# Minibinder replacements against a Methylococcales COQ10 START domain protein

The target is the coenzyme Q-binding protein COQ10 START domain-containing protein from Methylococcales.

Target sequence: MSSFHKQVTVHYTADQMYELVNDINAYSTFIPLCVSSEVHEQDHKLRATIKIAKGKIGFGFTTVNTMEKGRSITMNLENGPFKTLKGVWQFNPLGTEECIISLHFDFDFSNKLLGVALGGLFKQLCDSMVESFRKQAAVRYG

Starting binder: NHLTRAEKLKNSVRELIEAGAIIPVPGEGGMPTLDEVVDEVIKLMRDYFPEEIAKELGEEEFEEELKEILKKKKTDDIVINMYYKIYN

Backbone model:
């Protein structure tokens, strides 16, 4: 079992950062390792497919997301080279114009060869996502 | 004729690519060949391990030991066992 956790304080509200992070169709436009991002809504659940790439290789995964508007996004694995994957974004208000955004993933790849081959790429994606959202907040909200 | 350890690892990586778990990505020279993608995966696996391990063993010997350990082990202990085998 591997995990990733990162959080940052930003000068934007929890509602603003939630809406930015939940706009999954936009990911491929500003997250460097994300080459494709698609959302399909089925039965009032949000299904997101993310493809990431670096160099000559990549992989994709699909999660089913459950949202608490302005507070959290929980991502449960539907498909990908993982045995298990669960992710959580949290948006915690800090006064009236700030919040703490945090990303946490727990994951195991389907086998150890995949973990060795792709684990670094996935951790690089997770790290770059948090920084990319911090930068994109300035683009979107000023 | 028995396959070498390196050939067995390359075949295992080919199987992952053919199964769609690892996706080839086109670059400046177009779509990479299957062999080019396999080599890139092996390069990423080496980059994931500590630089000190690679320096002490030389690339050919380190790659052979890594490939055999990956085939036989299932846990994060692979890195610890590989380090132990390399330095003892």
């Amino acid at each position: 079992m591997s995990s990733f956790h990162k959080q940052v304080t930003v000068h934007y509200t929890a509602d603003q950062m939630y809406e930015l992070v939940n706009d999954i169709n936009a990911y491929s436009t500003f997250i460097p390792l994300c080459v494709s991002s698609e959302v399909h809504e089925q039965d009032h659940k949000l299904r997101a497919t993310i493809k990431i790439a670096k160099g000559k290789i990549g992989f994709g995964f699909t999660t089913v997301n459950t949202m608490e508007k302005g507070r959290s996004i929980t991502m449960n694995l539907e498909n990908g080279p993982f045995k298990t994957l669960k992710g959580v974004w949290q948006f915690n208000p800090l006064g009236t114009e700030e919040c703490i955004i945090s990303l946490h993933f727990d994951f195991d790849f389907s086998n150890k060869l995949l973990g060795v081959a792709l684990g670094g790429l996935f951790k690089q994606l997770c790290d770059s996502m948090v920084e990319s959202f911090r930068k994109q907040a300035a683009v979107r909200y000023g | 004729n028995h396959l070498t350890r390196a050939e067995k690892l390359k075949n295992s990586v080919r199987e992952l690519i053919e199964a769609g778990a690892i996706i080839p990505v086109p670059g400046e020279g177009g779509m990479p060949t299957l062999d080019e993608v396999v080599d890139e995966v092996i390069k990423l696996m080496r980059d994931y391990f500590p630089e000190e391990i690679a320096k002490e063993l030389g690339e050919e010997e380190f790659e052979e030991e890594l490939k055999e350990i990956l085939k036989k082990k299932k846990t994060d202990d692979i890195v610890i066992n590989m380090y132990y085998k390399i330095y003892n």

All structures and binding outcomes here come from computation, and none was measured.

## Binder helix 4 and the loop along the target strand

The Y83F mutant was about as likely to bind as the starting design, by the model. Neither tyrosine nor phenylalanine at this helix 4 position made a lasting contact with the target. The binder shifted and its Ile23 lost side-chain packing against target Gly58. The starting design remained the parent.

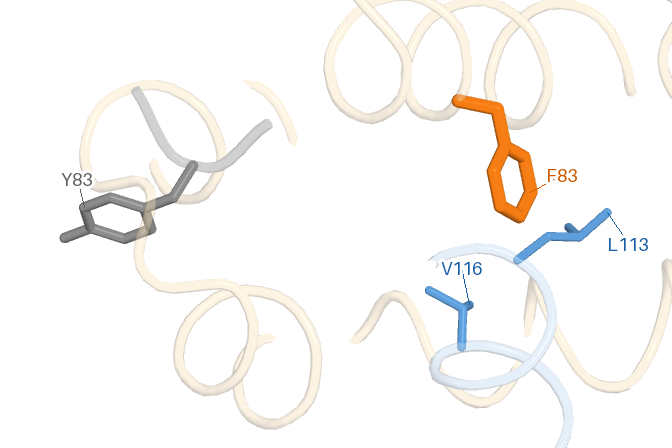
Y83F near target Leu113 and Val116, with the old binder laid onto the new pose; in the close-ups the old side chain is gray, the new one orange and target residues blue. The close-ups each come from a single predicted structure, whose polar contacts are dashed; the text follows the consensus of the predictions, so the two can differ.

I23F was expected to be a stronger binder and became the parent. Ile23, in the loop after helix 1, had lain against target Gly58 and Phe59 and formed a backbone hydrogen bond with Gly58. In a shifted pose, Phe23 kept these contacts and also reached target Lys51. Glycine leaves the strand surface open, so a broad ring probably covered it better while meeting the hydrocarbon part of the lysine.

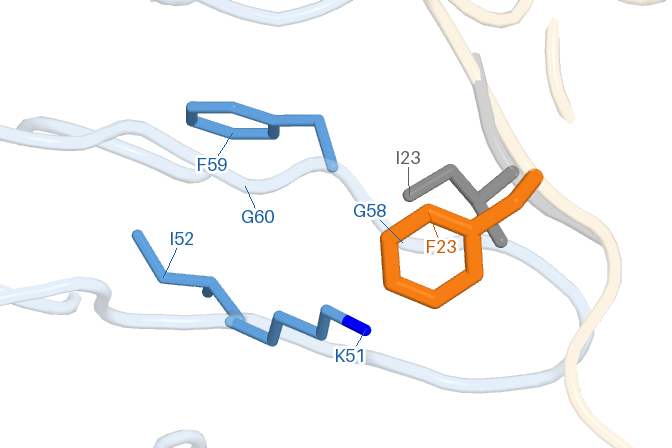
I23F beside target Lys51, Gly58 and Phe59.

The calculation strongly disfavored P24S, which was discarded. Binder Pro24 had only grazed target Lys56, yet with serine there the complex could not be placed reliably. Position 24 sits between two residues that hydrogen-bond to the target backbone, and proline's rigidity may have held them in register.

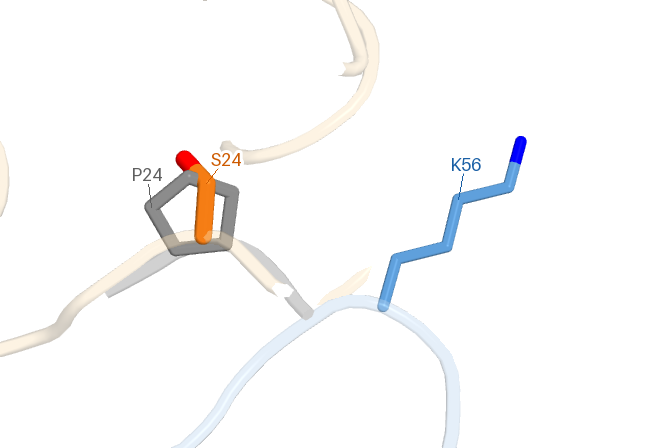
P24S next to target Lys56.

P32E/M82Q was less likely to bind, by the model, and was dropped. The binder's loop residue Pro32 had rested against target Lys56, while Met82 in helix 4 had no regular target contact. Glutamate might in principle pair with the lysine, but no dependable pose emerged. Either a looser loop or a more polar helix 4 could have been responsible.

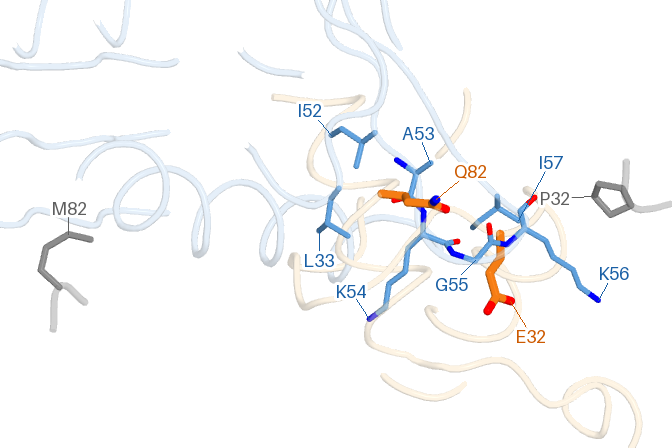
P32E/M82Q laid onto the parent's pose, with target residues including Lys54, Lys56 and Ile57.

## Binder helices 1 to 3 and the adjoining loop

L70I left the predicted binding essentially unchanged and was not adopted. Leu70 in binder helix 3 had touched target Val116 in the starting design, but had no persistent contact in the parent. Isoleucine made none either, although the pose moved, which suggests that the interface depended little on this side chain's branching.

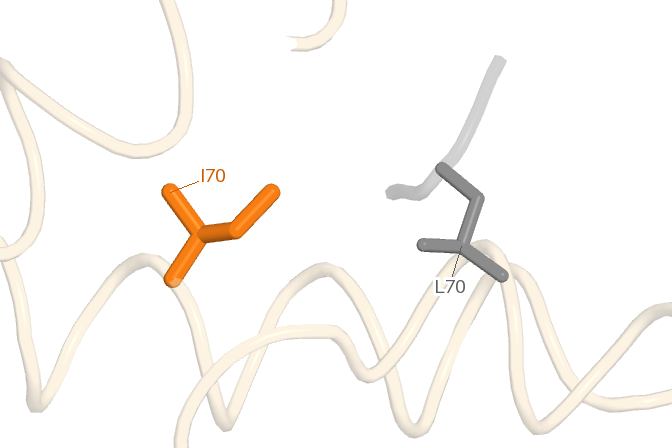
L70I, with no target residue near enough to be drawn.

With E36W, the design was expected to be a much weaker binder, and the parent stayed. Glu36 in binder helix 2 had lain just within reach of target Lys56. The tryptophan mutant had no trustworthy docked structure. Its bulky ring may have crowded the site, and the replacement also removed a negative charge near the lysine.

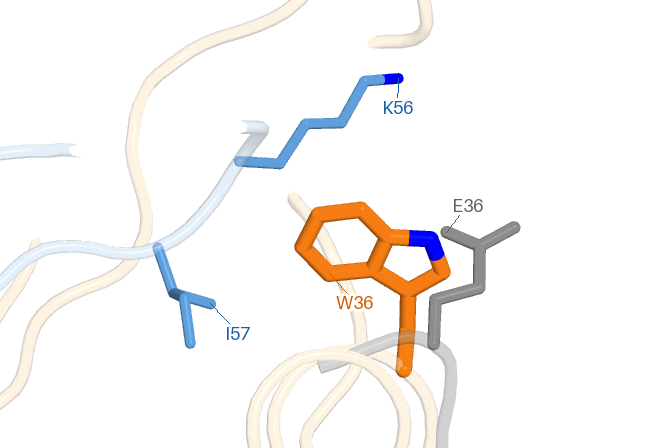
E36W near target Lys56 and Ile57.

L16P was disfavored by the calculation and set aside. Leu16 in binder helix 1 had nestled against target Leu113 and Leu114, a natural match of nonpolar side chains. With proline, the binding mode became uncertain. Proline has less reach and cannot donate a helical hydrogen bond, so both packing and helix shape may have suffered.

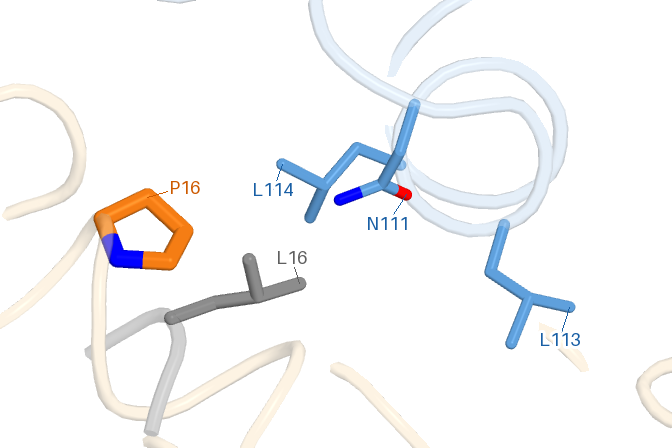
L16P facing target Asn111, Leu113 and Leu114.

The model rated P32L/I78A less likely to bind, so it was not kept. It replaced the binder proline lying against target Lys56 and shortened Ile78, a helix 4 residue with no steady target contact. The mutant could not be docked with confidence. Leucine may have relaxed the loop, or alanine may have weakened the binder's own packing; the two effects were not separated.

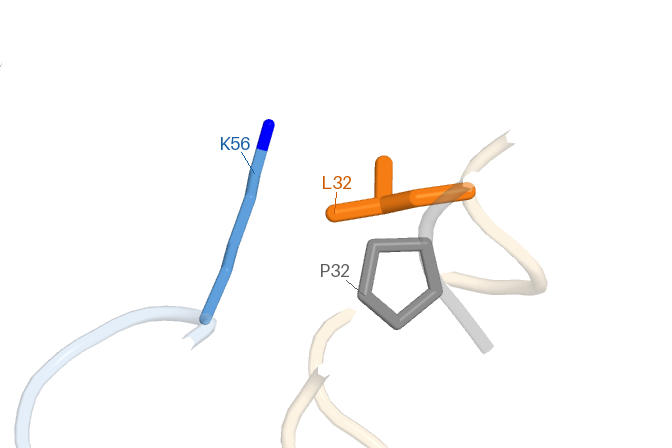
P32L from the double mutant, laid onto the parent's pose beside target Lys56.

V13P was expected to bind far more weakly and was rejected. Binder Val13 had only brushed target Leu113, so losing that contact hardly explains why the mutant lacked a reliable pose. More plausibly, proline in the middle of helix 1 disturbed the helix that presents Leu16 to the target.

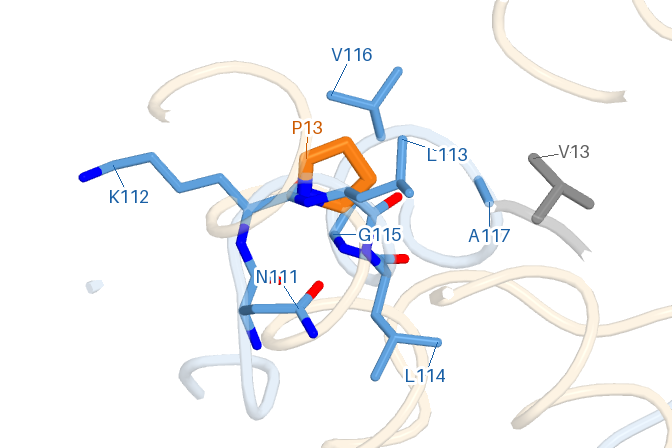
V13P laid onto the parent's pose, near the target stretch from Asn111 to Ala117.

The calculation neither favored nor disfavored A21I, and the parent was retained. Both alanine and isoleucine at this binder loop position touched target Leu114. The pose shifted, however, and neighboring binder Ile22 lost its own contact with Leu114. The larger side chain may simply have traded one nonpolar contact for another.

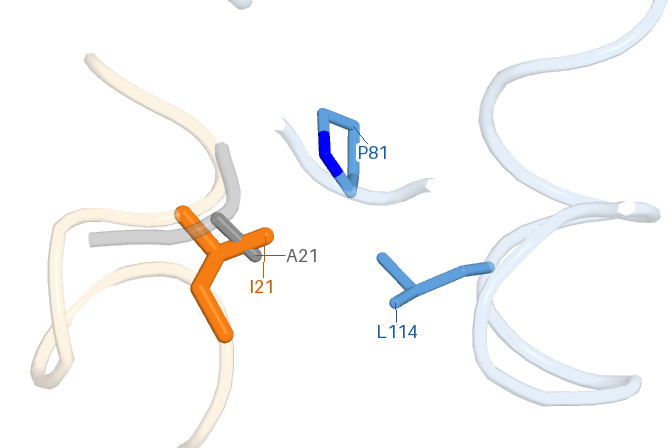
A21I near target Pro81 and Leu114.

## The patch around target Leu113 and Val116

Y83F, now made on the parent carrying Phe23, was far more likely to bind, by the model, and became the new parent. Binder Tyr83 had made no lasting target contact, whereas Phe83 settled against target Lys112, Leu113 and Val116. Removing the hydroxyl plausibly let the ring enter this largely nonpolar patch without burying a polar group.

The pose moved as well. Binder Leu9 gained target Leu113, binder Glu40 gained target Gly55, and binder Tyr48 gained target Val116. Meanwhile binder Ile22 left target Ile57 and Leu114, and binder Met45 left target Leu113. Since the same replacement had been neutral with Ile23, its benefit appeared to depend on Phe23, perhaps through the way that ring seated the binder.

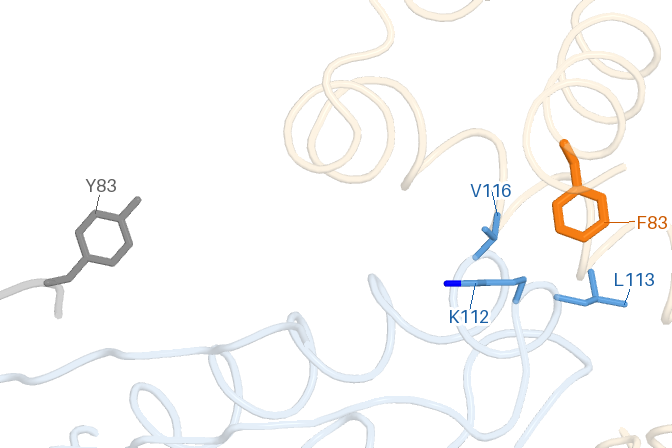
Y83F with target Lys112, Leu113 and Val116, the old binder laid onto the new pose.

P24L/F83Y was strongly disfavored by the calculation and went no further. It removed the binder proline that skimmed target Lys56 and restored the hydroxyl on the ring facing target Lys112, Leu113 and Val116. No credible pose remained. Earlier single mutants had supported both Pro24 and, in this background, Phe83, so both replacements may have contributed.

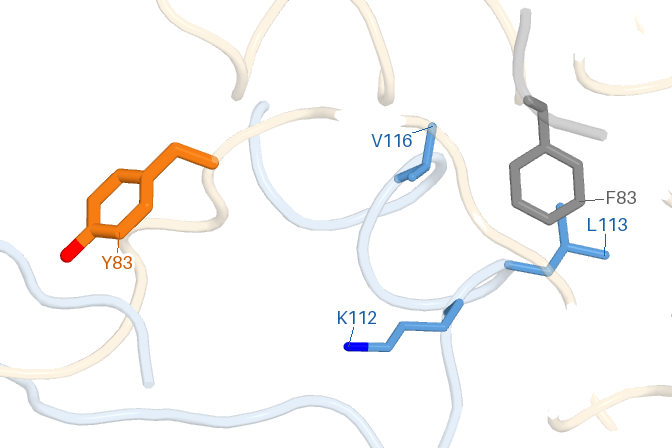
F83Y from the double mutant, laid onto the parent's pose by target Lys112, Leu113 and Val116.

## The target's Lys56 loop and the helical surface nearby

The model made V25R/E40W much less likely to bind, and the parent stood. Binder Val25 had fitted against target Ala53, Lys56 and Ile57, with a backbone hydrogen bond to Lys56. Glu40 in binder helix 2 had lain along target Gly55, Lys56 and Ile57. The mutant's placement was unresolved. Two larger side chains and a more positive charge probably suited this lysine-bearing loop poorly, though neither replacement was tested alone.

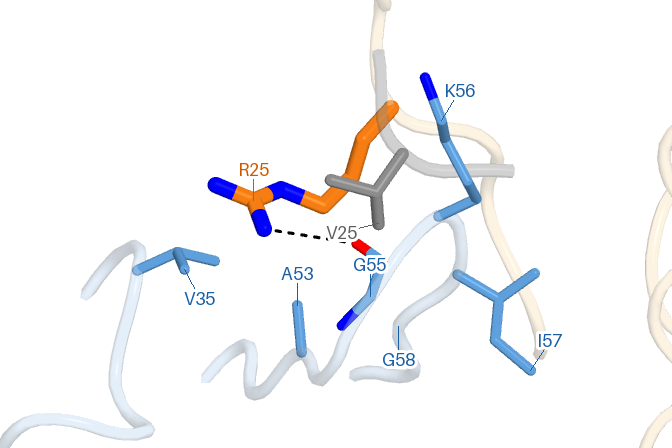
V25R from the double mutant, near target Ala53, Lys56 and Ile57.

P32M/E52D was expected to be a far weaker binder and was also left behind. In the parent, binder Pro32 touched target Lys56, and Glu52 in binder helix 2 formed a salt bridge with target Lys123. The prediction gave no settled arrangement for the mutant. Aspartate keeps the charge but may have been too short for the bridge, while methionine gave up proline's constraint on the loop.

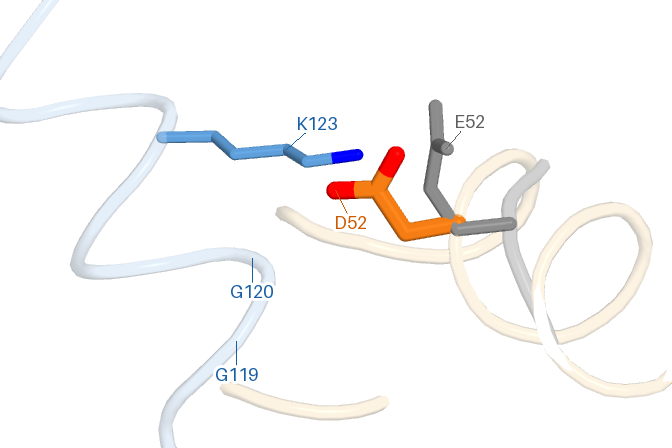
E52D from the double mutant, laid onto the parent's pose near target Gly119, Gly120 and Lys123.

For L16R, the predicted likelihood of binding fell sharply, and the replacement was not retained. It put a charged group where binder Leu16 had met target Leu113 and Leu114, and the complex lost its well-defined pose. Arginine is comfortable in helices, so this result, together with L16P, suggested a need for nonpolar packing as well as an intact helix.

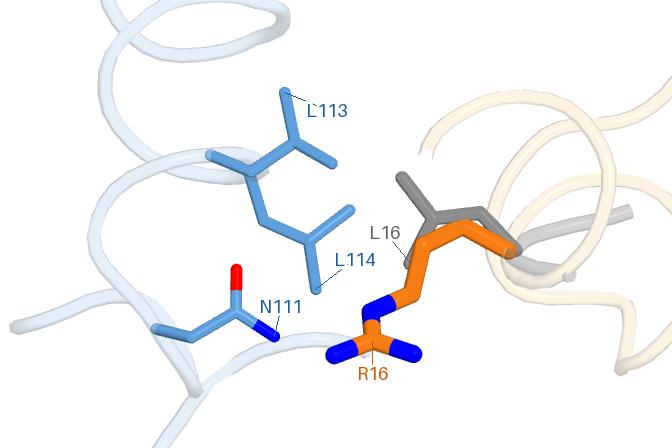
L16R facing target Asn111, Leu113 and Leu114.

The calculation weighed heavily against L44I/F83W, leaving the parent in place. Ile44 in binder helix 2 still touched target Ile57, as leucine had. Trp83, however, held none of the phenylalanine's contacts with target Lys112, Leu113 and Val116, and binder Tyr87 also lost target Lys112. This pointed to an oversized ring at position 83, although a cost from Ile44 could not be excluded.

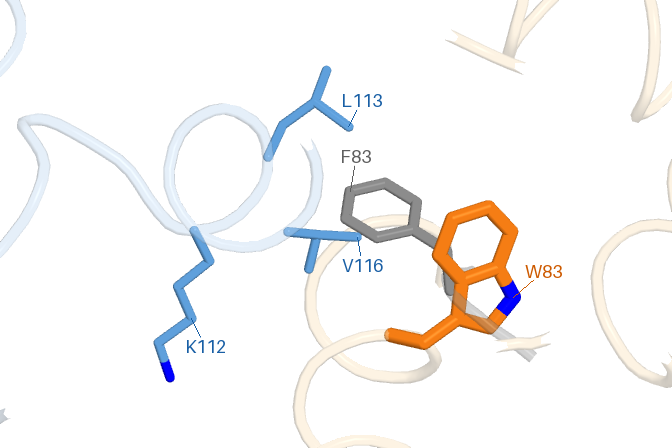
F83W from the double mutant, with target Lys112, Leu113 and Val116.

## Along binder helix 2

M45I was expected to bind about as well as the parent and was not carried forward. Methionine and isoleucine both lay against target Val116 and Ala117, though binder Phe49 lost its contact with Val116 in the mutant. This nonpolar surface seemed to accept either a flexible or a branched hydrophobic side chain.

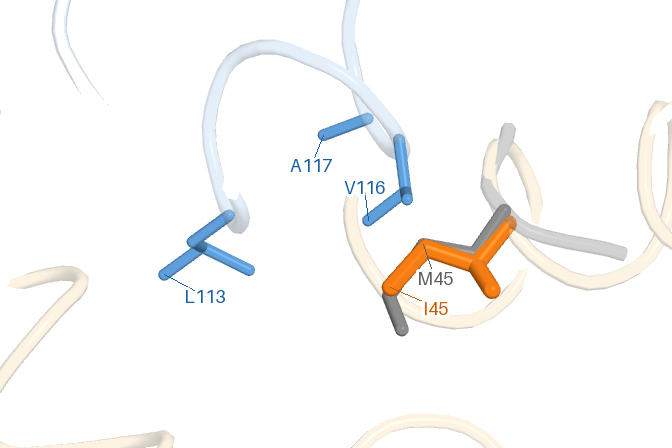
M45I beside target Leu113, Val116 and Ala117.

D39K/P50V was favored by the calculation and was kept. Neither helix 2 position had a steady target contact before or after. Elsewhere, binder Met45 regained target Leu113, while binder Glu40 lost target Gly55 and binder Tyr48 lost target Gly119 and Gly120. These contacts do not clearly explain the gain. Removing a proline may have regularized the helix, but neither replacement can be credited alone.

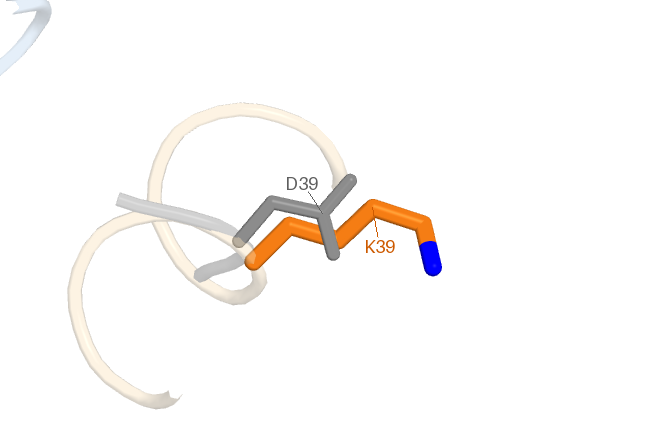
D39K from the double mutant, with no target residue near enough to be drawn.

## What this target wants from a binder

The best design carried I23F/D39K/P50V/Y83F. It had a confidently predicted interface and was expected to be a much stronger binder than the starting design.

Final binder: NHLTRAEKLKNSVRELIEAGAIFPVPGEGGMPTLDEVVKEVIKLMRDYFVEEIAKELGEEEFEEELKEILKKKKTDDIVINMFYKIYN

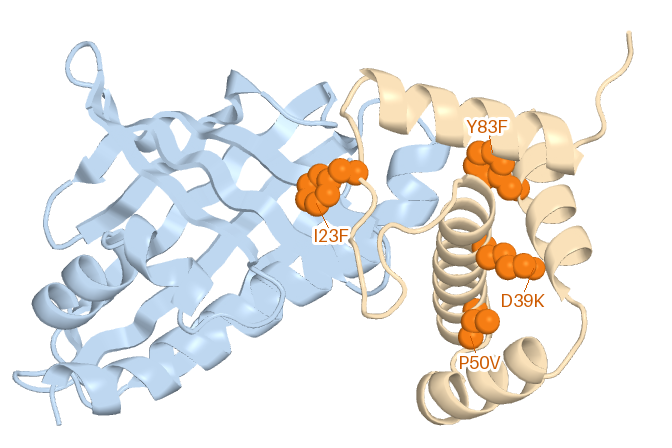
The whole final complex, with the target pale blue, the binder pale orange and the side chains that differ from the start as orange spheres.

Along the target strand, the predictions favor a binder loop that hydrogen-bonds to the backbone of target Lys56 and Gly58. In the binder, that meant phenylalanine at 23 to cover target Lys51, Gly58 and Phe59, proline at 24, and a compact valine at 25. Binder Pro32, Glu36 and Glu40 bordered target Lys56, while binder Val37 and Leu44 met target Ile57. Pro32, Val25 and Glu40 are sensible to keep, though they were replaced only in double mutants.

On the target's helical patch, from Lys112 to Leu118, the predictions favor nonpolar side chains of fitting size. The strongest evidence was for binder Leu16 and for Phe83 in combination with Phe23. Binder Leu9, Ala21, Ile22, Met45, Tyr48, Phe49 and Tyr87 completed this surface, and isoleucine was tolerated at 21 and 45 without benefit. Away from direct contact, Lys39 and Val50 were favored as a pair.

The predictions argue against proline at binder positions 13 and 16, arginine at 16, serine at 24 and tryptophan at 36. With Phe23 present they also argue against tyrosine at 83 and, less certainly, tryptophan.